The nanobody in this run covers a stretch of beta strands and adjoining loops on a DUF3276 family protein from Bacteroidota. Lysines and arginines dot this surface, alongside a few acidic residues and exposed aromatic rings.

The target: MTDDKGIASIKVAAGKRTYFIDAKKTKEGATYLKLSESKRLDNGEYERHQIMIFEEDINNIVEALRKILPHFKTYKKPETKSKMEQIKEKFSNAYKPWTEEDDLKLTELFCEGKKAKELSEIFQRNVGAINSRIEKLELK

The starting nanobody: QVQLQESGGGLVQPGGSLRLSCAASGSNFSDYEMGWYRQPPGKQREWVATINIASEPDYADSVKGRFAISRDNAKNTVYLQMNDLKPEDTAVYYCNAHEFDTRSWGQGTQVTVSS

Backbone model:
């Protein structure tokens, strides 16, 4: 129905063609994707095509597109975070030097019996970094 | 819907120039492909020029090199600069806005090229 509510719209200009990628909601509340093409003809008139993909089919359609896209020479895969960037998001102190204050606190908590996994959360460093520092400080 | 109002038409001698303007009111002007069409006396309306949402122009062969279409999204306005005008350019000029399934037309502005 042309009366459906628009949620979001992205347009892509391609010369005589414009592609429309719209998220819409039916009166009954169902969400769907509308993929549309408008092509301007030589006489200034327009040829129009569209398809609708309902929410229950979105994951299957996206998966199918992921399998097809590598066949295009110009397709650029989205950037992904490096492993170092992912680790820094998980552990805010990853790859930062240990301070004297941190060493004293690590020593105190270790002597209280806290385990490496708990210390990892407290110091925001992975378990390997905790164990390595414990060894360097000769606490074992 | 967008509402369109043309201006800038008039009487001009052959070889002269005119600049047409089309002011749009309503939402989302930048979402529309804008165009100029003209209706010569006793003839059907014909396409003149179009400028897409990426501001890329296209022209009918009969005006290429003489006319220039442009748009100013901040002012919701599209322009047609008409140079080296000829008697054959005499027509009512209409502005058009197009988005997928909607087209909006202005009321037109008369351009007359005569000695």
């Amino acid at each position: 129905m042309t009366d459906d509510k628009g949620i979001a719209s992205i347009k892509v200009a391609a010369g005589k063609r414009t592609y429309f990628i719209d998220a819409k909601k039916t009166k009954e509340g169902a969400t769907y994707l509308k993929l549309s093409e408008s092509k301007r003809l030589d006489n200034g008139e327009y040829e129009r095509h569209q398809i609708m993909i309902f929410e229950e089919d979105i994951n299957n359609i996206v998966e199918a597109l992921r399998k097809i896209l590598p066949h295009f020479k110009t397709y650029k895969k989205p950037e992904t975070k490096s492993k170092m960037e992912q680790i820094k998001e998980k552990f805010s102190n990853a790859y930062k030097p240990w301070t004297e204050e941190d060493d004293l606190k690590l020593t105190e908590l270790f002597c209280e019996g806290k385990k490496a996994k708990e210390l990892s959360e407290i110091f925001q460093r992975n378990v390997g970094a905790i164990n390595s520092r414990i060894e360097k400080l000769e606490l074992k | 819907q967008v509402q369109l109002q043309e201006s800038g038409g008039g009487l001009v001698q052959p070889g002269g120039s005119l600049r047409l303007s089309c002011a749009a009111s309503g939402s989302n002007f930048s979402d529309y492909e804008m165009g100029w069409y003209r209706q010569p006396p006793g003839k059907q309306r014909e396409w003149v020029a179009t400028i897409n949402i990426a501001s890329e122009p296209d022209y009918a062969d009969s005006v290429k090199g003489r006319f220039a279409i442009s748009r100013d999204n901040a002012k919701n306005t599209v322009y047609l600069q008409m140079n080296d005008l000829k008697p054959e350019d005499t027509a009512v000029y209409y502005c058009n806005a197009h988005e997928f399934d909607t087209r909006s037309w202005g009321q037109g502005t008369q351009v007359t090229v005569s000695s």

Every structure and binding verdict here comes from computation, not experiment. Residues are numbered sequentially along each chain, without an antibody numbering scheme. Each candidate adds mutations to the incumbent, the best nanobody so far, and is compared with it.

## Candidate 1: T50S/F100K

T50 in CDR2 rests against the target's R40. F100 in CDR3 lies across the target's F20, S36, E37 and R48 through Q50, with a backbone hydrogen bond to R48. Is T50S/F100K predicted to bind more strongly or more weakly?

Result: More strongly, and it becomes the incumbent. S50 still touches R40, and the nanobody's W47 now does too, perhaps because serine leaves more room. K100 keeps the F20 contact and forms a salt bridge with the target's D22. This candidate alone cannot say which mutation matters.

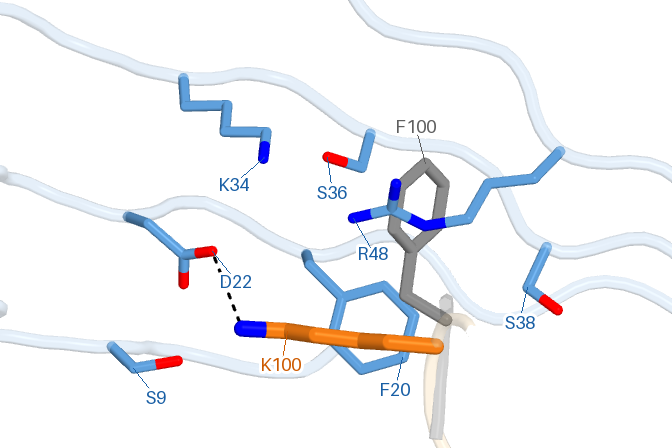
F100K near the target's F20, D22 and R48, with the old side chain gray, the new one orange and target residues blue. These views use one predicted model apiece and draw its polar contacts as dashes; the text follows the consensus of the predictions, so the two can differ.

## Candidate 2: D31A/S50E/N52T

D31 in CDR1 pairs with the target's K11, S50 touches its R40, and N52 in CDR2 hydrogen-bonds to its G15 backbone. Is D31A/S50E/N52T likely to strengthen binding?

Result: No, it probably weakens it greatly. No reliable bound structure emerges. Losing a salt bridge and disturbing a hydrogen bond could both hurt, but the mutations cannot be separated.

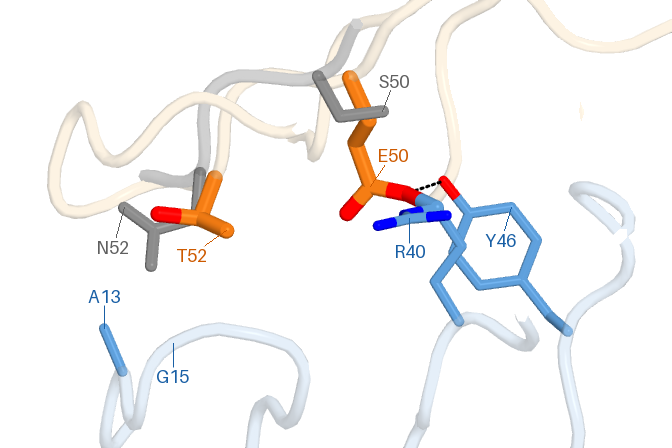
S50E and N52T near the target's A13, G15, R40 and Y46.

## Candidate 3: N52P

This time N52, with its hydrogen bond to the target's G15, changes alone. Which word fits N52P's predicted binding: stronger or weaker?

Result: Weaker, by a wide margin. P52 only grazes G15 and R40, and contacts shift across the interface. Proline cannot donate a hydrogen bond and constrains the backbone, either of which may unsettle CDR2.

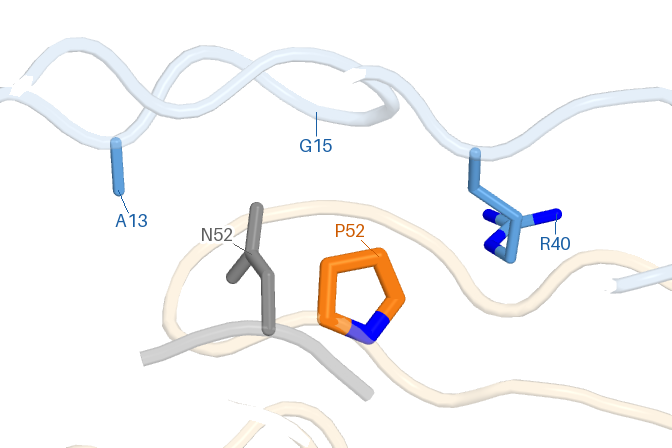
N52P beside the target's A13, G15 and R40.

## Candidate 4: D31S/E33Y/D101Y

D31 pairs with the target's K11. E33 in CDR1 forms a salt bridge with the target's R40 and a hydrogen bond with its Y46, while D101 in CDR3 just brushes its R48. Does D31S/E33Y/D101Y gain predicted affinity?

Result: No, it loses a great deal, and the complex cannot be modelled with confidence. Stripping three acids from opposite a basic surface is a plausible cause.

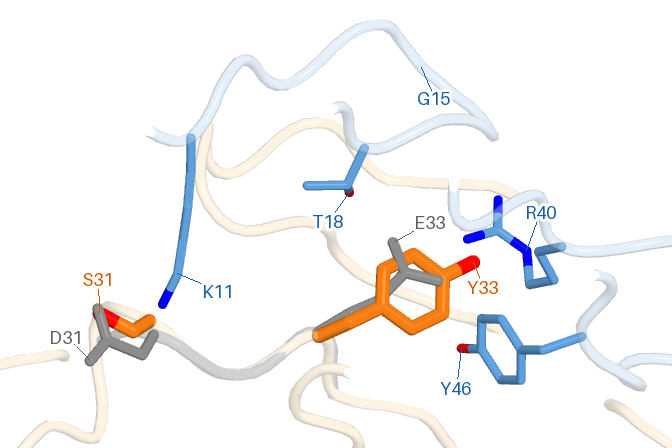
E33Y and D31S, laid onto the earlier design's pose, near the target's K11, R40 and Y46.

## Candidate 5: D101E

D101 sits at the edge of reach of the target's R48. Is the modelled effect of D101E on affinity enhancing, neutral or detrimental?

Result: Neutral, so the incumbent stays. The longer glutamate does form a salt bridge with R48. Exposed charge pairs often earn little, because both partners give up contact with water, and that may apply here.

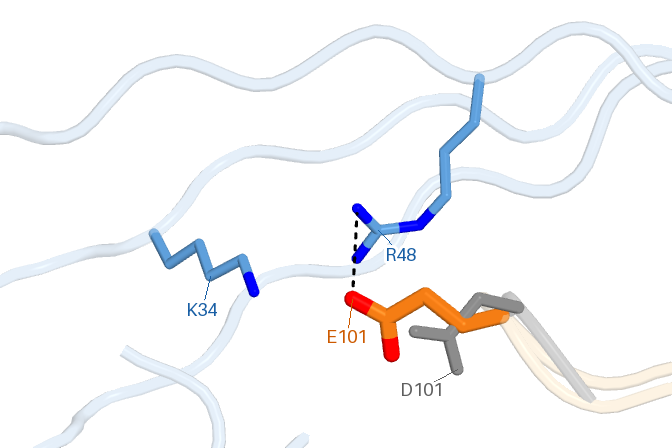
D101E near the target's K34 and R48.

## Candidate 6: K100F

K100 touches the target's F20 and pairs with its D22. Is K100F, which restores the original residue, a better, worse or equivalent predicted binder?

Result: Equivalent, and K100 stays. F100 trades the salt bridge for most of its old contacts, including the backbone bond to R48. Since this candidate differs from the start only by T50S, the serine probably accounts for the first gain.

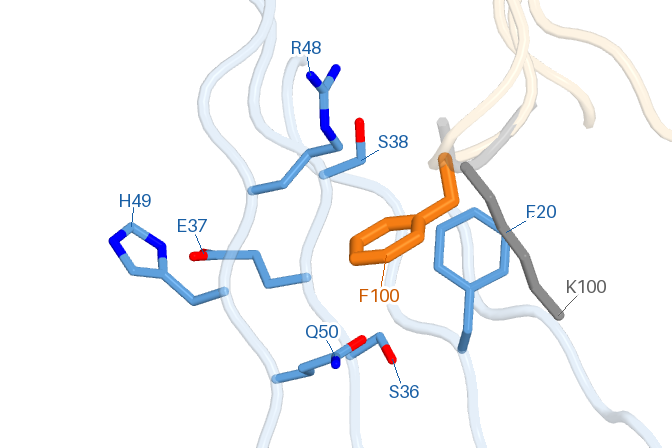
K100F among the target's F20, S36, E37, R48 and Q50.

## Candidate 7: E33D/K100F

E33 holds the target's R40 and Y46, while K100 meets its F20 and D22. Should E33D/K100F bind more strongly or more weakly in the model?

Result: More weakly. D33 keeps the same partners, and F100 spreads across the strands without its backbone bond to R48. K100F alone is neutral, so suspicion falls on the shorter acid, though its contacts show no obvious defect.

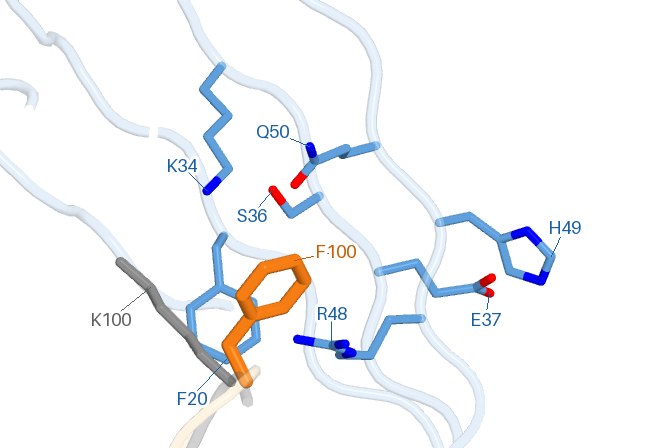
K100F near the target's F20, S36, E37, R48 and Q50.

## Candidate 8: A54Y/E56Y/H98Q

In CDR2, A54 and E56 lightly touch the target's A13 and G15, respectively. H98 in CDR3 leans on its Y46. Is A54Y/E56Y/H98Q likely to improve binding?

Result: No, predicted binding is far worse, with no dependable placement on the target. Two tyrosines may crowd the edge of the site, or glutamine may replace the histidine ring poorly.

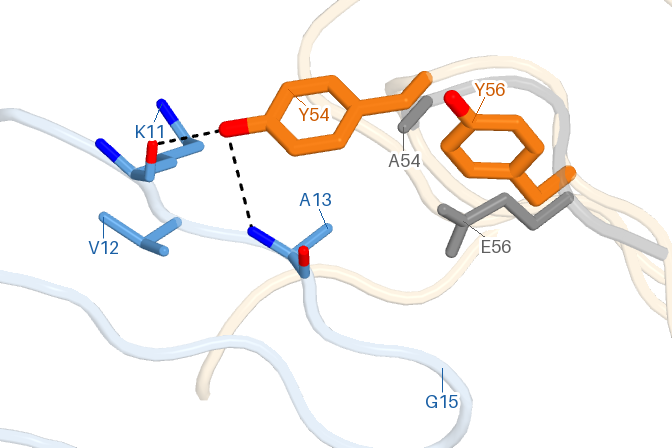
A54Y and E56Y near the target's K11, V12, A13 and G15.

## Candidate 9: E33D

Now E33, partner of the target's R40 and Y46, is shortened with nothing else changed. Stronger or weaker: which describes E33D's computed binding?

Result: Weaker. Here D33 loses the salt bridge and hydrogen bond, barely reaching the target's T18 and Y46. Both aspartate candidates fall behind, whether or not those bonds survive, suggesting that glutamate's extra carbon spans the gap more comfortably.

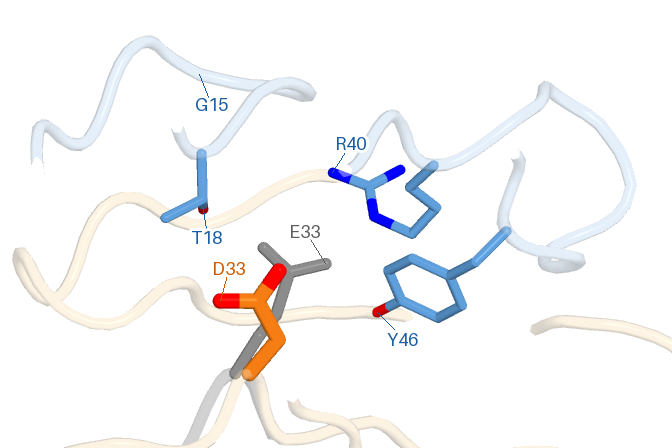
E33D near the target's T18, R40 and Y46.

## Candidate 10: E33K/S50K

E33 and S50 both contact the target's R40, and E33 also bonds to its Y46. Does E33K/S50K raise the expected affinity?

Result: No, it lowers it sharply, and no convincing complex forms in the model. Two positive side chains facing an arginine probably replace attraction with repulsion.

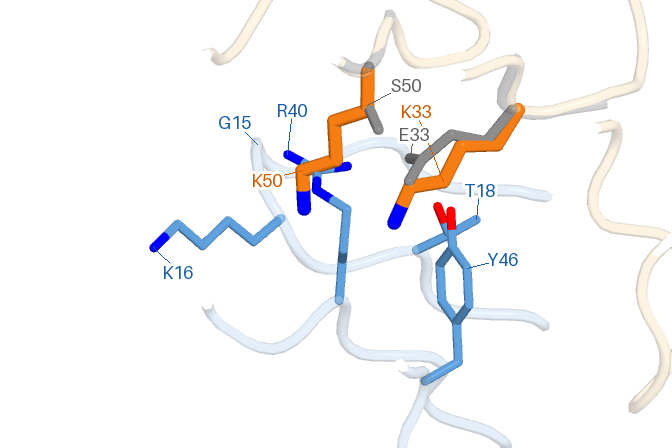
E33K and S50K, laid onto the earlier design's pose, near the target's K16, R40 and Y46.

## Candidate 11: S30D/E99L/D101E

S30 in CDR1 has no lasting contact with the target. E99 in CDR3 pairs with the target's K11 and touches its F20, and D101 skims its R48. Is S30D/E99L/D101E predicted to be enhancing, neutral or detrimental?

Result: Enhancing, and all three mutations carry forward. L99 gives up K11 but stays against F20, E101 pairs with R48, and D30 finds no steady partner. Leucine may suit the aromatic ring better than an acid does. D101E alone is neutral, which hints at the other two, but neither is isolated.

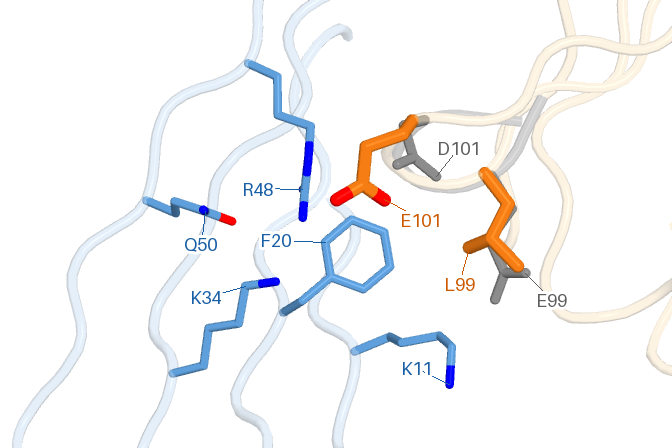
E99L and D101E near the target's K11, F20, K34 and R48.

## Candidate 12: I53Y

I53 in CDR2 nestles against the target's K11 and A13. Does I53Y come out as a better, worse or equivalent binder in the prediction?

Result: Equivalent, so I53 remains. Y53 hydrogen-bonds to the target's backbone from K11 to A13 and reaches its T18, but the nanobody's N52 loses its bond to G15. The gains and the loss may cancel.

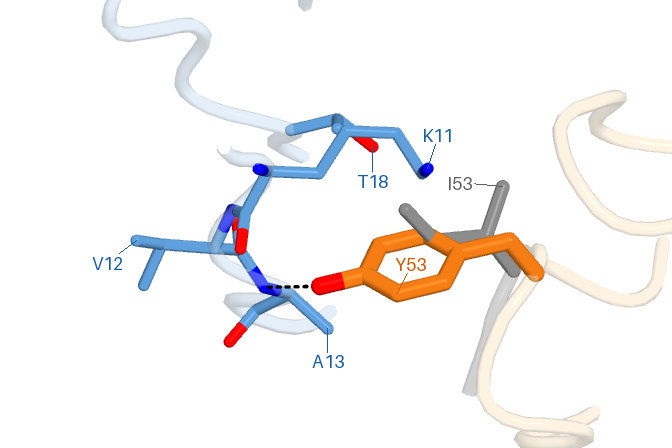
I53Y beside the target's K11, V12, A13 and T18.

## Candidate 13: N52Y/H98V

N52 bonds to the target's G15 backbone, and H98 rests on its Y46. Is N52Y/H98V expected to be a stronger or weaker binder?

Result: Much weaker, with no trustworthy bound structure. Every candidate that replaces N52 or H98 has fared badly, although only N52 has been changed alone. A small polar side chain probably fits best beside G15.

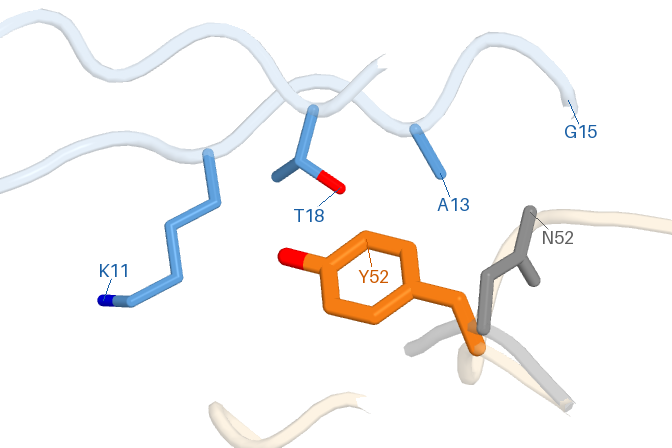
N52Y, laid onto the earlier design's pose, near the target's K11, A13, G15 and T18.

## Candidate 14: D31W

D31 lies against the target's K11 and forms a salt bridge with it. Is D31W likely to tighten binding?

Result: Yes, likely, and it becomes the incumbent. W31 covers the target's S9, I10, K11 and F20, while the nanobody's D30 takes over the K11 salt bridge and adds a backbone hydrogen bond. The design appears to bury more surface without sacrificing the charge pair.

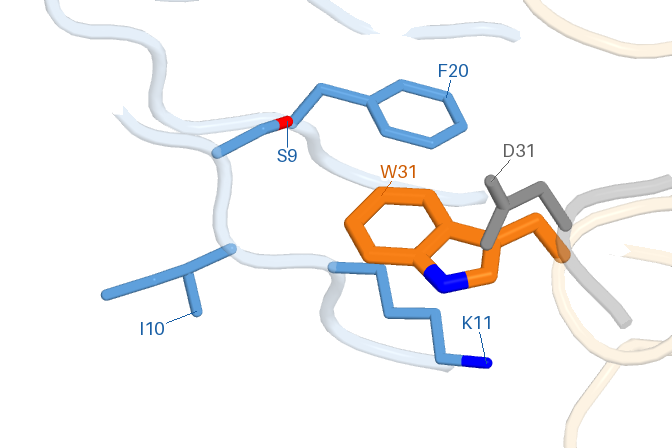
D31W beside the target's S9, I10, K11 and F20.

## Candidate 15: K100F

K100 still meets the target's F20 and D22, but the nanobody's W31 and L99 now share that ring. In this setting, is K100F's predicted binding stronger or weaker?

Result: Far weaker, although the same mutation was neutral earlier. F100 regains much of its packing, but D30 loses both bonds to the target's K11, and W31 slips off its I10. Another large ring near F20 may disturb the CDR1 arrangement.

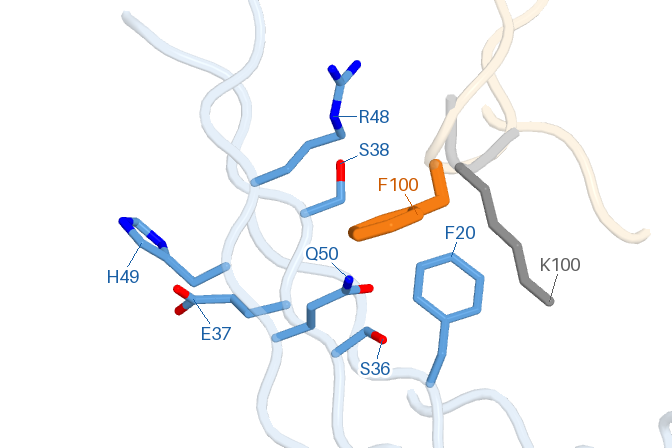
K100F, with the old binder laid onto the new pose, near the target's F20, S36, E37 and R48.

## Candidate 16: E33W

E33 retains its salt bridge to the target's R40 and hydrogen bond to its Y46. Does E33W improve modelled affinity?

Result: No, it reduces it greatly. W33 touches the target's K16, R17, T18, R40 and Y46 but makes neither bond. The nanobody's S50 also loses R40, and its D30 and R103 each lose a hydrogen bond. Extra bulk apparently cannot replace a well-placed charge.

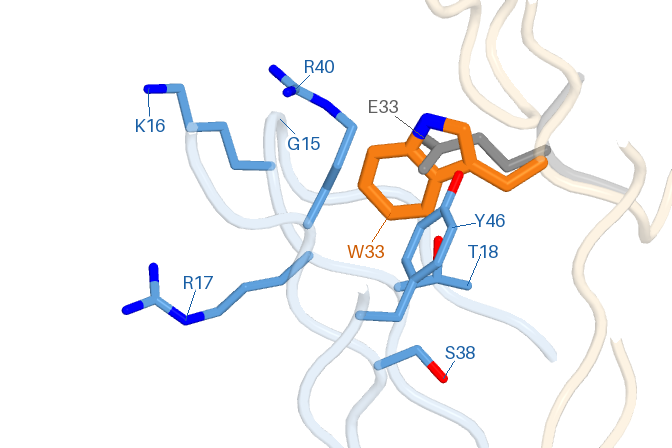
E33W among the target's K16, R17, T18, R40 and Y46.

## What the target wants

The best design is candidate 14, carrying S30D/D31W/T50S/E99L/F100K/D101E. It is predicted to bind far better than the start, with a confidently modelled interface.

Its sequence: QVQLQESGGGLVQPGGSLRLSCAASGSNFDWYEMGWYRQPPGKQREWVASINIASEPDYADSVKGRFAISRDNAKNTVYLQMNDLKPEDTAVYYCNAHLKETRSWGQGTQVTVSS

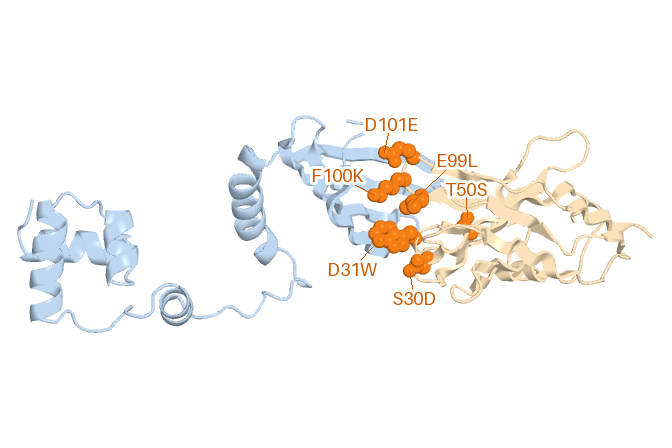
The final complex, with the target pale blue, the nanobody pale orange and side chains that differ from the start as orange spheres.

The predictions favor acids facing the target's positive charges: glutamate at nanobody position 33 for R40 and Y46, D30 for K11, and D58, never varied, for R40. E101 reaches the target's K34 and R48, though lengthening this acid brings no gain alone.

Around the target's F20, they favor W31 and L99 for nonpolar cover, with K100 reaching the target's D22. Position 50 does best with a small serine, and position 52 with an asparagine bonded to the target's G15. The nanobody's H98 rests on the target's Y46, while its untested Y37, W47 and R103 hold the region around the target's G44.

The models argue against shortening or enlarging E33, putting lysines opposite the target's R40, placing proline at 52, or restoring F100 in the final design. More contacts do not reliably help, so check what each new side chain costs its neighbors.